The starting design is a 123-residue nanobody directed at an AraC-type arabinose-binding/dimerisation domain-containing protein from the Patescibacteria group.

Target sequence: MKIDKTKHFDQDGFSGDFYVSNEDKKGFNALRVSVHGKHPRKKMIDTTRVYFVIDGEGTFTLNETKHNAKKNDLFVVEPGNEYEYEGTMNLFEFNVSPNNSFKAELL

Starting binder sequence: EVQLVESGGGLVQPGGSLRLSCAASGFDDYFNAIIGWVRRAPGKGEELVARIVVFDNATYYADSVKGRFTISADISKNTAYLQMNSLRVEDTAVYYCARIPTRRRAGRLPIIWGQGTLVTVSS

Predicted structure:
Amino acid sequence: MKIDKTKHFDQDGFSGDFYVSNEDKKGFNALRVSVHGKHPRKKMIDTTRVYFVIDGEGTFTLNETKHNAKKNDLFVVEPGNEYEYEGTMNLFEFNVSPNNSFKAELL
Amino acid sequence: EVQLVESGGGLVQPGGSLRLSCAASGFDDYFNAIIGWVRRAPGKGEELVARIVVFDNATYYADSVKGRFTISADISKNTAYLQMNSLRVEDTAVYYCARIPTRRRAGRLPIIWGQGTLVTVSS
């Protein structure tokens, strides 16, 4: 199945488009993210969040460890772990949430 | 004309549960909204109890309610919910739903408030 429509979101410092949204109830979502600033710190509750860096540069802080982010890097945030990021970069984001909850805590 | 209408308040015994609803109307962009619950108790100031970023379901809880309250949103109904479990007498307050502007829009869009719904926790 080819996805031809997206659902746009626009937040402070980052925006993007869901190809598969939480409302599709597929047990996952899939989205492109444009980063032009900071993404707030979040803790994953029951969702595994995966980021792939399409291009650009920035940083990901995973728990207490800061990582440089560059093209082709991949970051995985499993339930119970915290993350934040910032930069000028484009990301692919993929979330696995088999119960379709997609829970995260904004810190 | 954006409106928020709360419902679900009432009288409940300690240890009980209540579910508050916040129906939004007139939103062009509910998906990008941040919805919060604020309570005001007699003799106390306002407390942000819970907040949800609708587009990704990210939540915040005040320490006083963590583990007992759950905020959620149903985008198809433009409605947010506050499930309140293990209620205590100190949870007695008027609970207000609010649309909180993002930092990006803070100087352009005011906070939108509902009228409030009273929750009384008493034996």

All structures and outcomes here are computed predictions, untested by experiment. Residues are numbered sequentially along each chain, not by an antibody scheme.

The binder sits mainly against the target's strands. In CDR1, F31 rests on target K7, H8, F9 and F18, while N32 hydrogen-bonds to the backbone of target D10. In CDR2, F55 covers target F9, Q11, F14 and F18, and T59 pairs backbone to backbone with target A104 and L106. Binder D56 and framework K66 form salt bridges with target K42 and E105, respectively. CDR3 brings R103 and R104 to the acidic patch around target D10 and D12.

## Trial 1: I100→R and T102→G

Given I100→R and T102→G in CDR3, predicted binding rises. T102 only grazed target Q11 and D12, and neither new residue makes a steady contact. Binder N32 gains packing against target D10 and a backbone hydrogen bond to Q11. Binder R103 trades its hydrogen bond to target D12 for packing, and R104 loses its salt bridge to target D10. The loop may be settling differently, but neither mutation can be credited alone. Both are kept, and this design becomes the current lead.

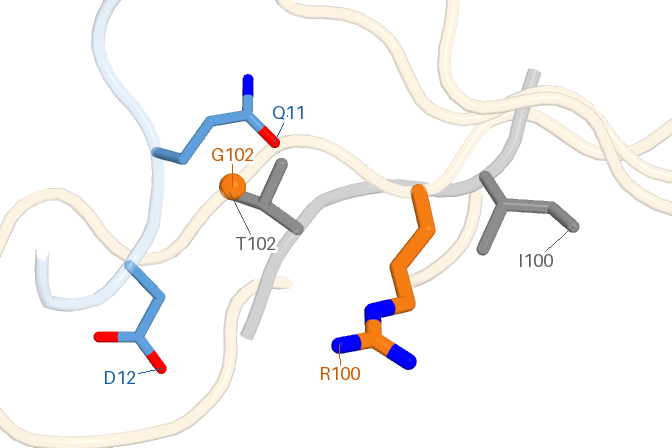
I100→R and T102→G near target Q11 and D12, with old side chains gray, new ones orange and target residues blue. These views use one predicted model apiece and draw its polar contacts as dashes; a bond that most other predictions lack is treated as absent in the text.

## Trial 2: V53→I

The V53→I variant performs better than the current lead in the predictions. This CDR2 valine only brushed target Q11 and L106, whereas isoleucine, one carbon larger, packs against L106, plausibly filling a small hydrophobic gap. In CDR3, G102 also gains a backbone hydrogen bond with target D12, and R103 gains packing and a salt bridge with target D10. The mutation is carried forward.

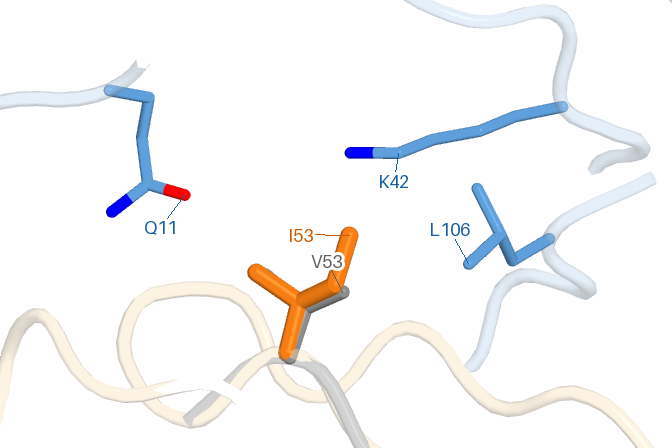
V53→I beside target Q11, K42 and L106.

## Trial 3: R103→W

Carrying R103→W, the nanobody is predicted to be a weaker binder than the current lead. Arginine lay against target D10 and Q11 and paired with the D10 charge. Tryptophan instead reaches target K38, H39 and P40 and hydrogen-bonds to the D12 backbone. These contacts apparently cannot replace the salt bridge and the backbone bond from binder G102, which is also lost. R103 stays.

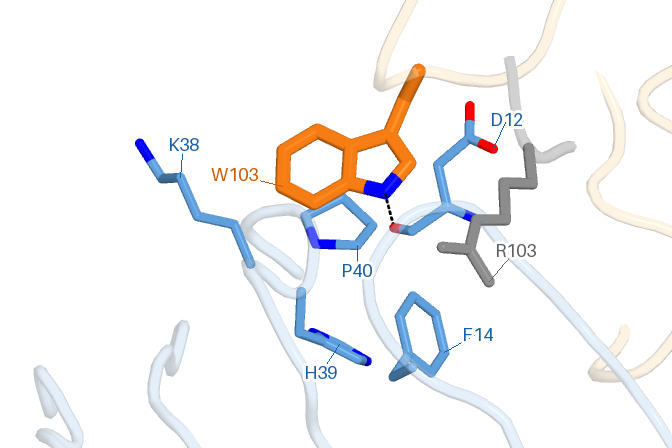
R103→W with target D12, K38, H39 and P40, the old binder overlaid on the new pose.

## Trial 4: N32→I

N32→I is classed as strongly reducing predicted affinity. In CDR1, asparagine packed against target F9 and D10 and hydrogen-bonded with D10 and Q11. With isoleucine, the binder cannot be placed reliably, so there are no new contacts to read. A likely cause is that a hydrocarbon side chain cannot reproduce the amide's bond to the target backbone. N32 stays.

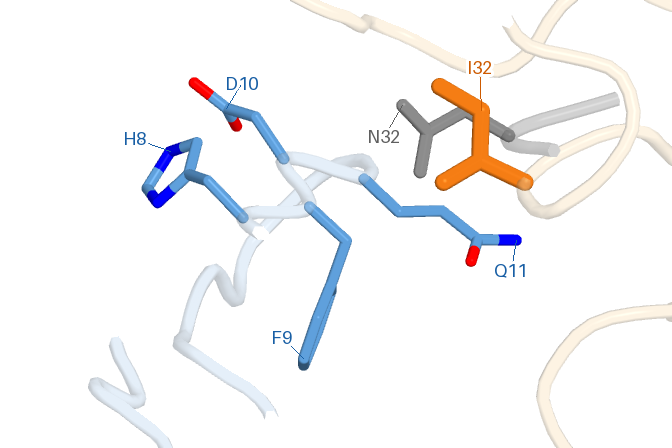
N32→I beside target H8, F9, D10 and Q11.

## Trial 5: F31→K and F55→Y

The variant with F31→K and F55→Y is modelled to engage the target far less strongly than the current lead. Tyrosine keeps the packing partners of F55, but lysine abandons the patch around target F9 and F18 and only skims H8. Binder N57 also loses its bond to target S101. The contacts point toward the missing ring at position 31, although a cost from tyrosine cannot be excluded. Neither is kept.

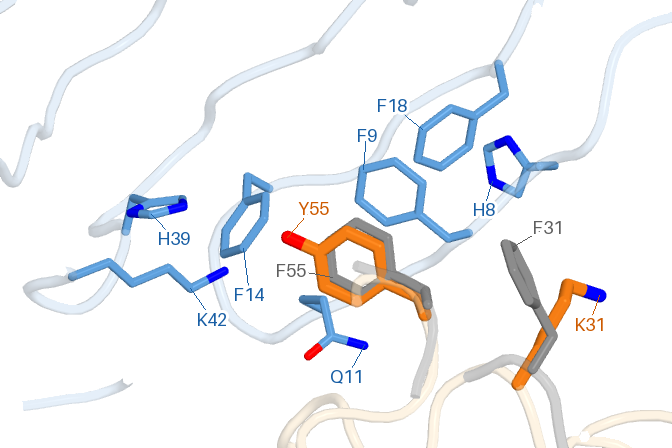
F31→K and F55→Y with target H8, F9, Q11, F14 and F18.

## Trial 6: R103→V

R103→V is expected to leave the binder less able to bind. Valine packs against target Q11 and D12 but cannot form the salt bridge with D10, and binder G102 again loses its backbone bond. A small and a large uncharged replacement have now both fallen short, suggesting that this acidic patch favors a long, positive side chain. The current lead stands.

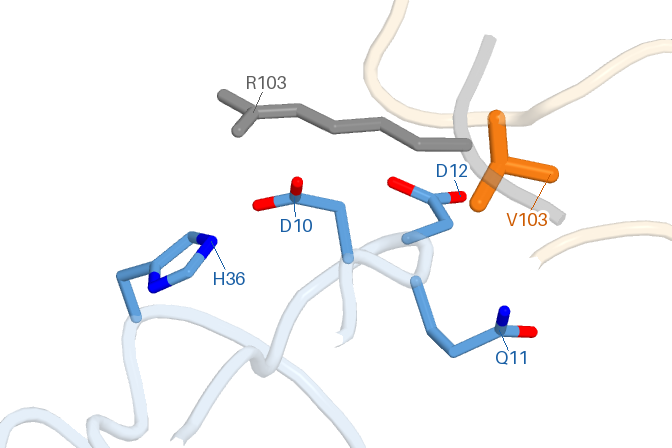
R103→V near target D10, Q11 and D12.

## Trial 7: A58→Y

With A58→Y, computed binding drops sharply. The CDR2 alanine rested against target K42, while the tyrosine variant finds no dependable binding arrangement. A bulky ring may simply not fit next to the backbone pairing made by binder T59. Alanine is retained.

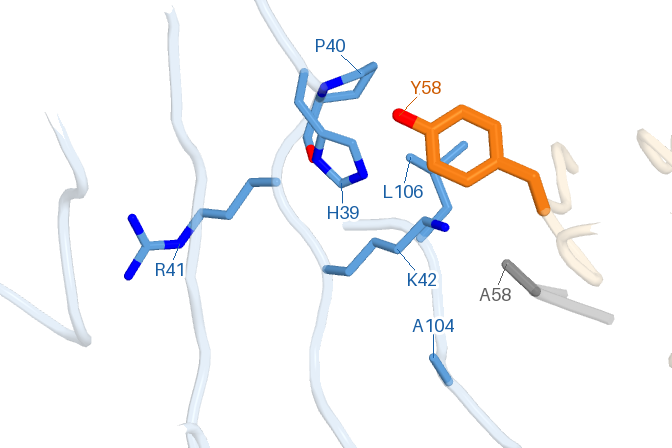
A58→Y among target H39, K42, A104 and L106.

## Trial 8: I53→V and G102→V

The variant combining I53→V and G102→V is predicted to perform worse than the current lead. Position 53 loses target L106, and position 102 exchanges its backbone bond with target D12 for packing against Q11. Binder N32 and F55 both lose contact with target Q11, and F55 with target F14 too. Undoing trial 2 probably explains some of the decline, leaving the share of V102 unknown. Both mutations are discarded.

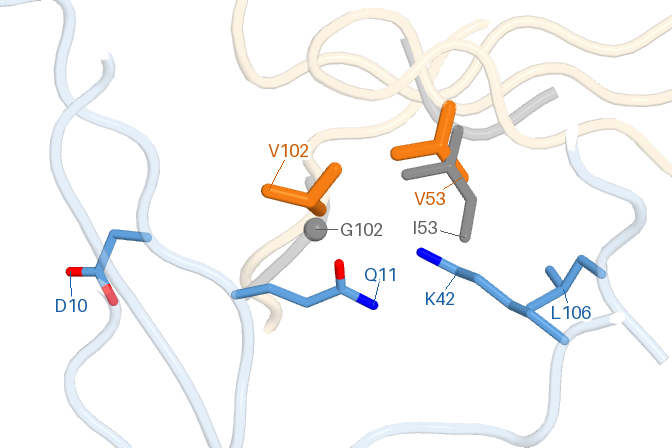
I53→V and G102→V with target D10, Q11, K42 and L106.

## Trial 9: F55→S

Carrying F55→S, the design is expected to be a much weaker binder than the current lead. Phenylalanine lay against target F9, Q11, F14 and F18, but serine makes only glancing contacts. This small polar group is probably unable to bury such a broad, largely aromatic surface. F55 stays.

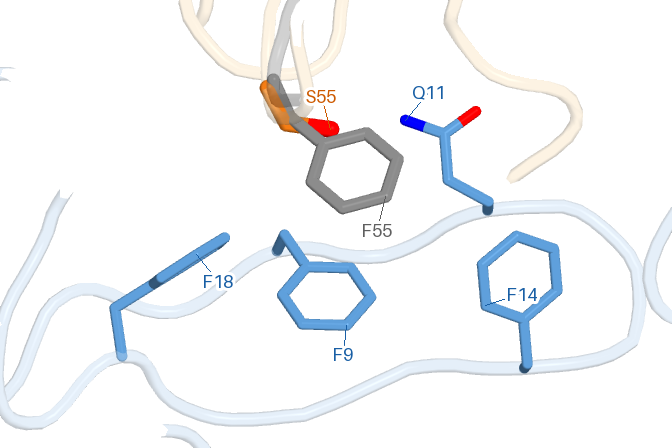
F55→S facing target F9, Q11, F14 and F18.

## Trial 10: N57→Q

N57→Q is classed as neutral for predicted affinity. The CDR2 asparagine hydrogen-bonded to the backbone of target S101, and the longer glutamine finds no lasting partner. That bond therefore seems to contribute little. The mutation is not adopted.

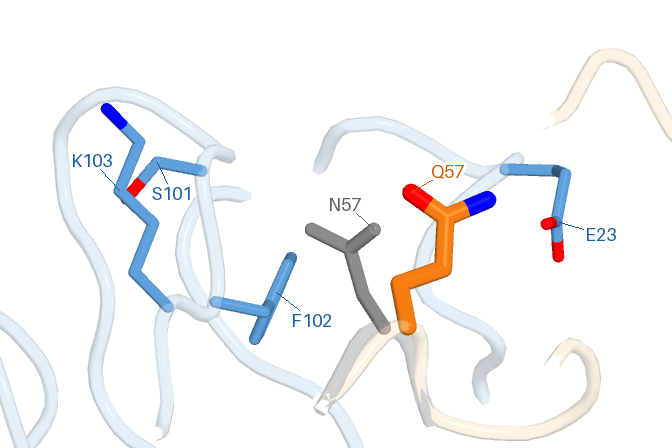
N57→Q near target E23, S101 and F102.

## Trial 11: P110→K

The P110→K variant is modelled to engage the target more strongly than the current lead. Neither residue at this CDR3 position makes steady target contact, but binder R100 gains a salt bridge with target D12. Removing proline's backbone constraint may let the loop adjust, though the new bridge need not be the cause of the gain. K110 joins the current lead.

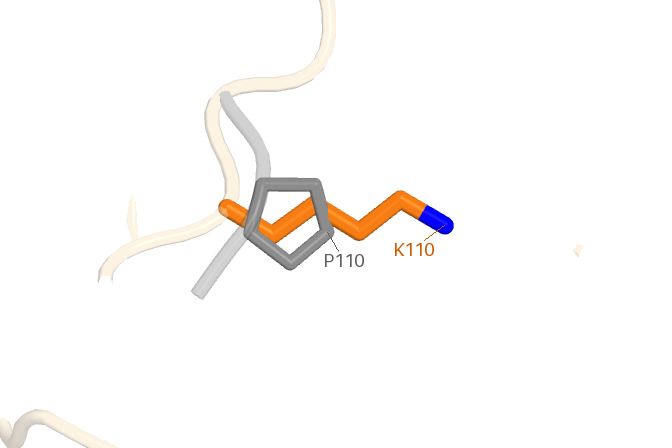
P110→K, with no target residue close enough to show.

## Trial 12: G102→N

G102→N is predicted to leave the binder less able to bind. Asparagine preserves the backbone bond with target D12 and adds packing and a hydrogen bond to Q11. Its neighbors, however, lose contacts: binder R100 its salt bridge to target D12, R104 its backbone bond to the same residue, and R103 its packing against target Q11. Glycine's small size or flexibility probably helps the whole loop fit, and it is retained.

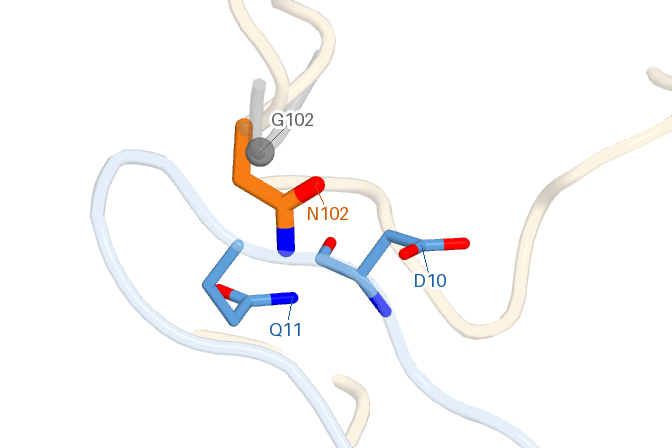
G102→N beside target D10 and Q11.

## Trial 13: R51→L and R100→N

Given R51→L and R100→N, predicted binding falls steeply. Position 51 in CDR2 only brushes target L106 with either side chain. N100 loses the salt bridge to target D12, binder G102 and R104 lose their backbone bonds to it, and R103 leaves target Q11. The visible damage lies in CDR3, but an indirect effect of L51 remains possible. Neither mutation is kept.

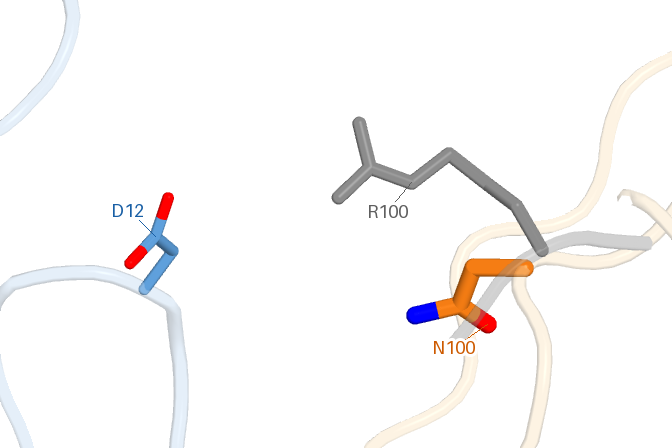
R100→N near target D12.

## Trial 14: F55→L and R100→N

The variant with F55→L and R100→N performs far worse than the current lead in the predictions. Leucine keeps target F9, Q11 and F18 but misses F14, and binder N32 no longer packs against target D10. The salt bridge from position 100 and the backbone bonds to target D12 disappear again. This recurrence suggests that R100 helps organize CDR3, although R100→N is not tested alone. The current lead stands.

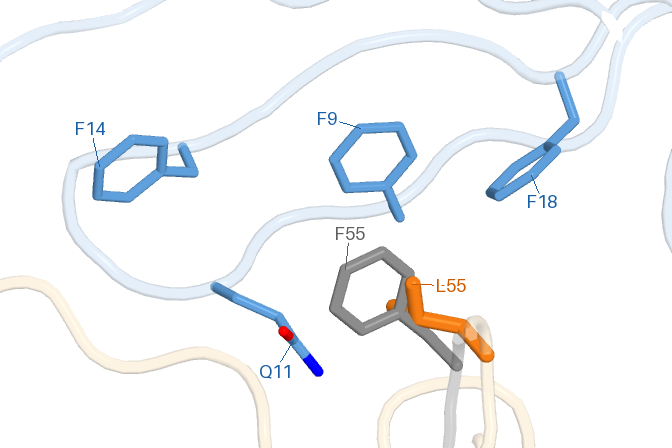
F55→L against target F9, Q11, F14 and F18.

## Trial 15: N57→S

Carrying N57→S, the design is expected to bind about as well as the current lead. Serine gives up the bond to target S101 and lightly touches N22 and A104. Both a longer and a shorter polar residue are thus tolerated, supporting the inference that the bond is dispensable. N57 remains.

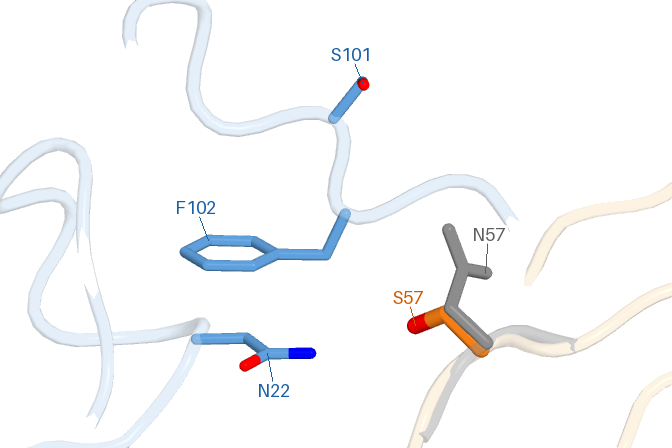
N57→S near target N22, S101 and F102.

## Trial 16: R108→K

R108→K is computed to be affinity-neutral. Neither side chain at this CDR3 position holds a steady target contact, and the positive charge is conserved. Binder R103 gains packing against target D12 without evident benefit. The mutation is not carried forward.

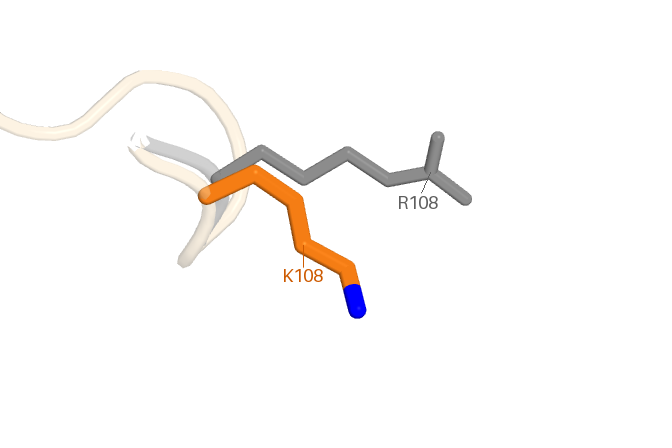
R108→K, with no target residue near enough to draw.

## Trial 17: L109→E

The L109→E variant is modelled to engage the target about as strongly as the current lead. This CDR3 position has no stable target partner before or after. Binder R100 loses its salt bridge with target D12, and R104 its packing there, which cautions against attributing the gain in trial 11 to that bridge alone. L109 stays.

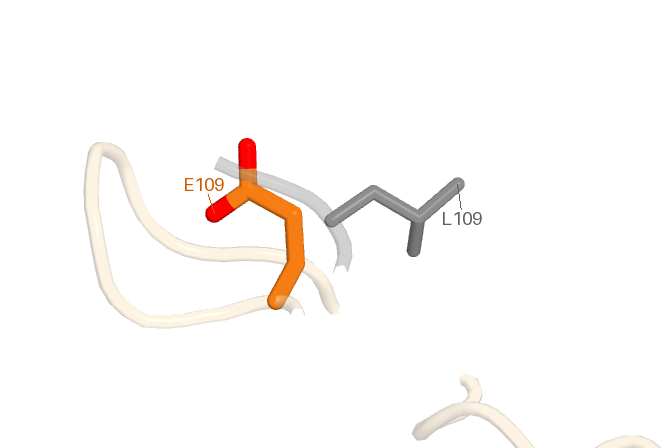
L109→E, with no target residue within drawing range.

## Trial 18: G102→W and R103→D

Together, G102→W and R103→D are expected to leave the binder far less able to bind. Tryptophan packs against target D10 but loses the backbone bond with D12, while aspartate keeps none of arginine's contacts. Binder N32 loses its packing against target D10, and R104 its backbone bond to target D12. Crowding and charge repulsion are both plausible, and the pair cannot separate them. Both are discarded.

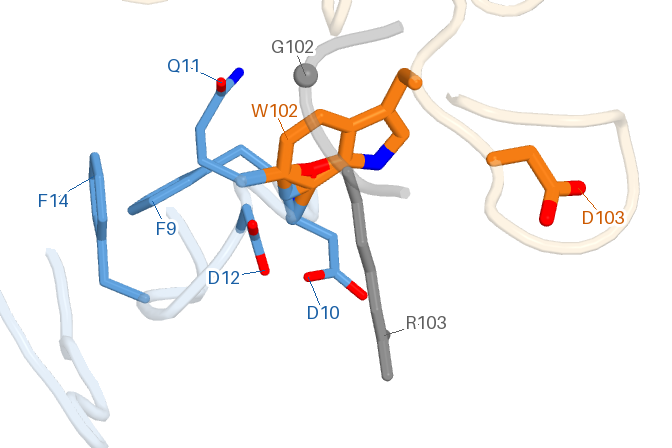
G102→W and R103→D with target D10, Q11 and D12, the old binder overlaid on the new pose.

## Trial 19: F31→Y

With F31→Y, predicted binding stays about level. Tyrosine keeps packing against target K7 and F9, though not H8 or F18, and binder N57 loses its bond to target S101. An aromatic ring over target K7 and F9 may be what matters most here. F31 is retained.

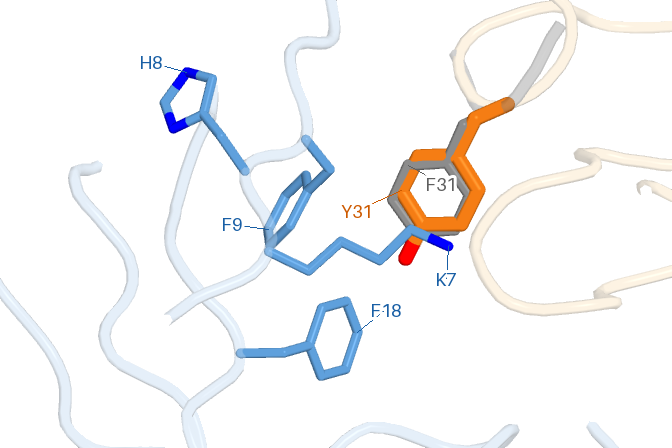
F31→Y beside target K7, H8, F9 and F18.

## What the target favors

The best design is the one from trial 11, carrying V53→I, I100→R, T102→G and P110→K. It is predicted to bind far better than the starting design, with moderate confidence in the modelled interface.

Final binder sequence: EVQLVESGGGLVQPGGSLRLSCAASGFDDYFNAIIGWVRRAPGKGEELVARIIVFDNATYYADSVKGRFTISADISKNTAYLQMNSLRVEDTAVYYCARRPGRRRAGRLKIIWGQGTLVTVSS

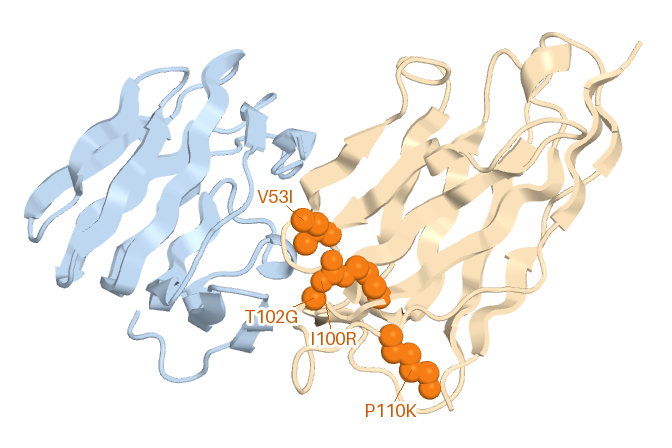
The final complex, with the target pale blue, the binder pale orange and side chains that differ from the start as orange spheres.

The predictions favor aromatic cover for the patch around target F9, F14 and F18, with phenylalanine at binder position 55 and phenylalanine or tyrosine at 31. Beside these, they favor N32 for bonding to the target backbone, I53 for reaching target L106, and a small alanine at 58. The backbone pairing of binder T59 and the salt bridges of D56 and K66 persist, though no trial tests them.

Opposite target D10 and D12, the predictions favor a positive, adaptable CDR3, with arginine at 100 and 103 alongside the untested R104, glycine at 102, and lysine over proline at 110. Binder positions 57, 108 and 109 tolerate the replacements tried. The changes to avoid, by these predictions, are removing the rings at 31 or 55, making 32 hydrophobic, adding bulk at 58 or 102, and removing positive charge at 100 or 103, although the warnings for 31 and 100 rest on paired mutations.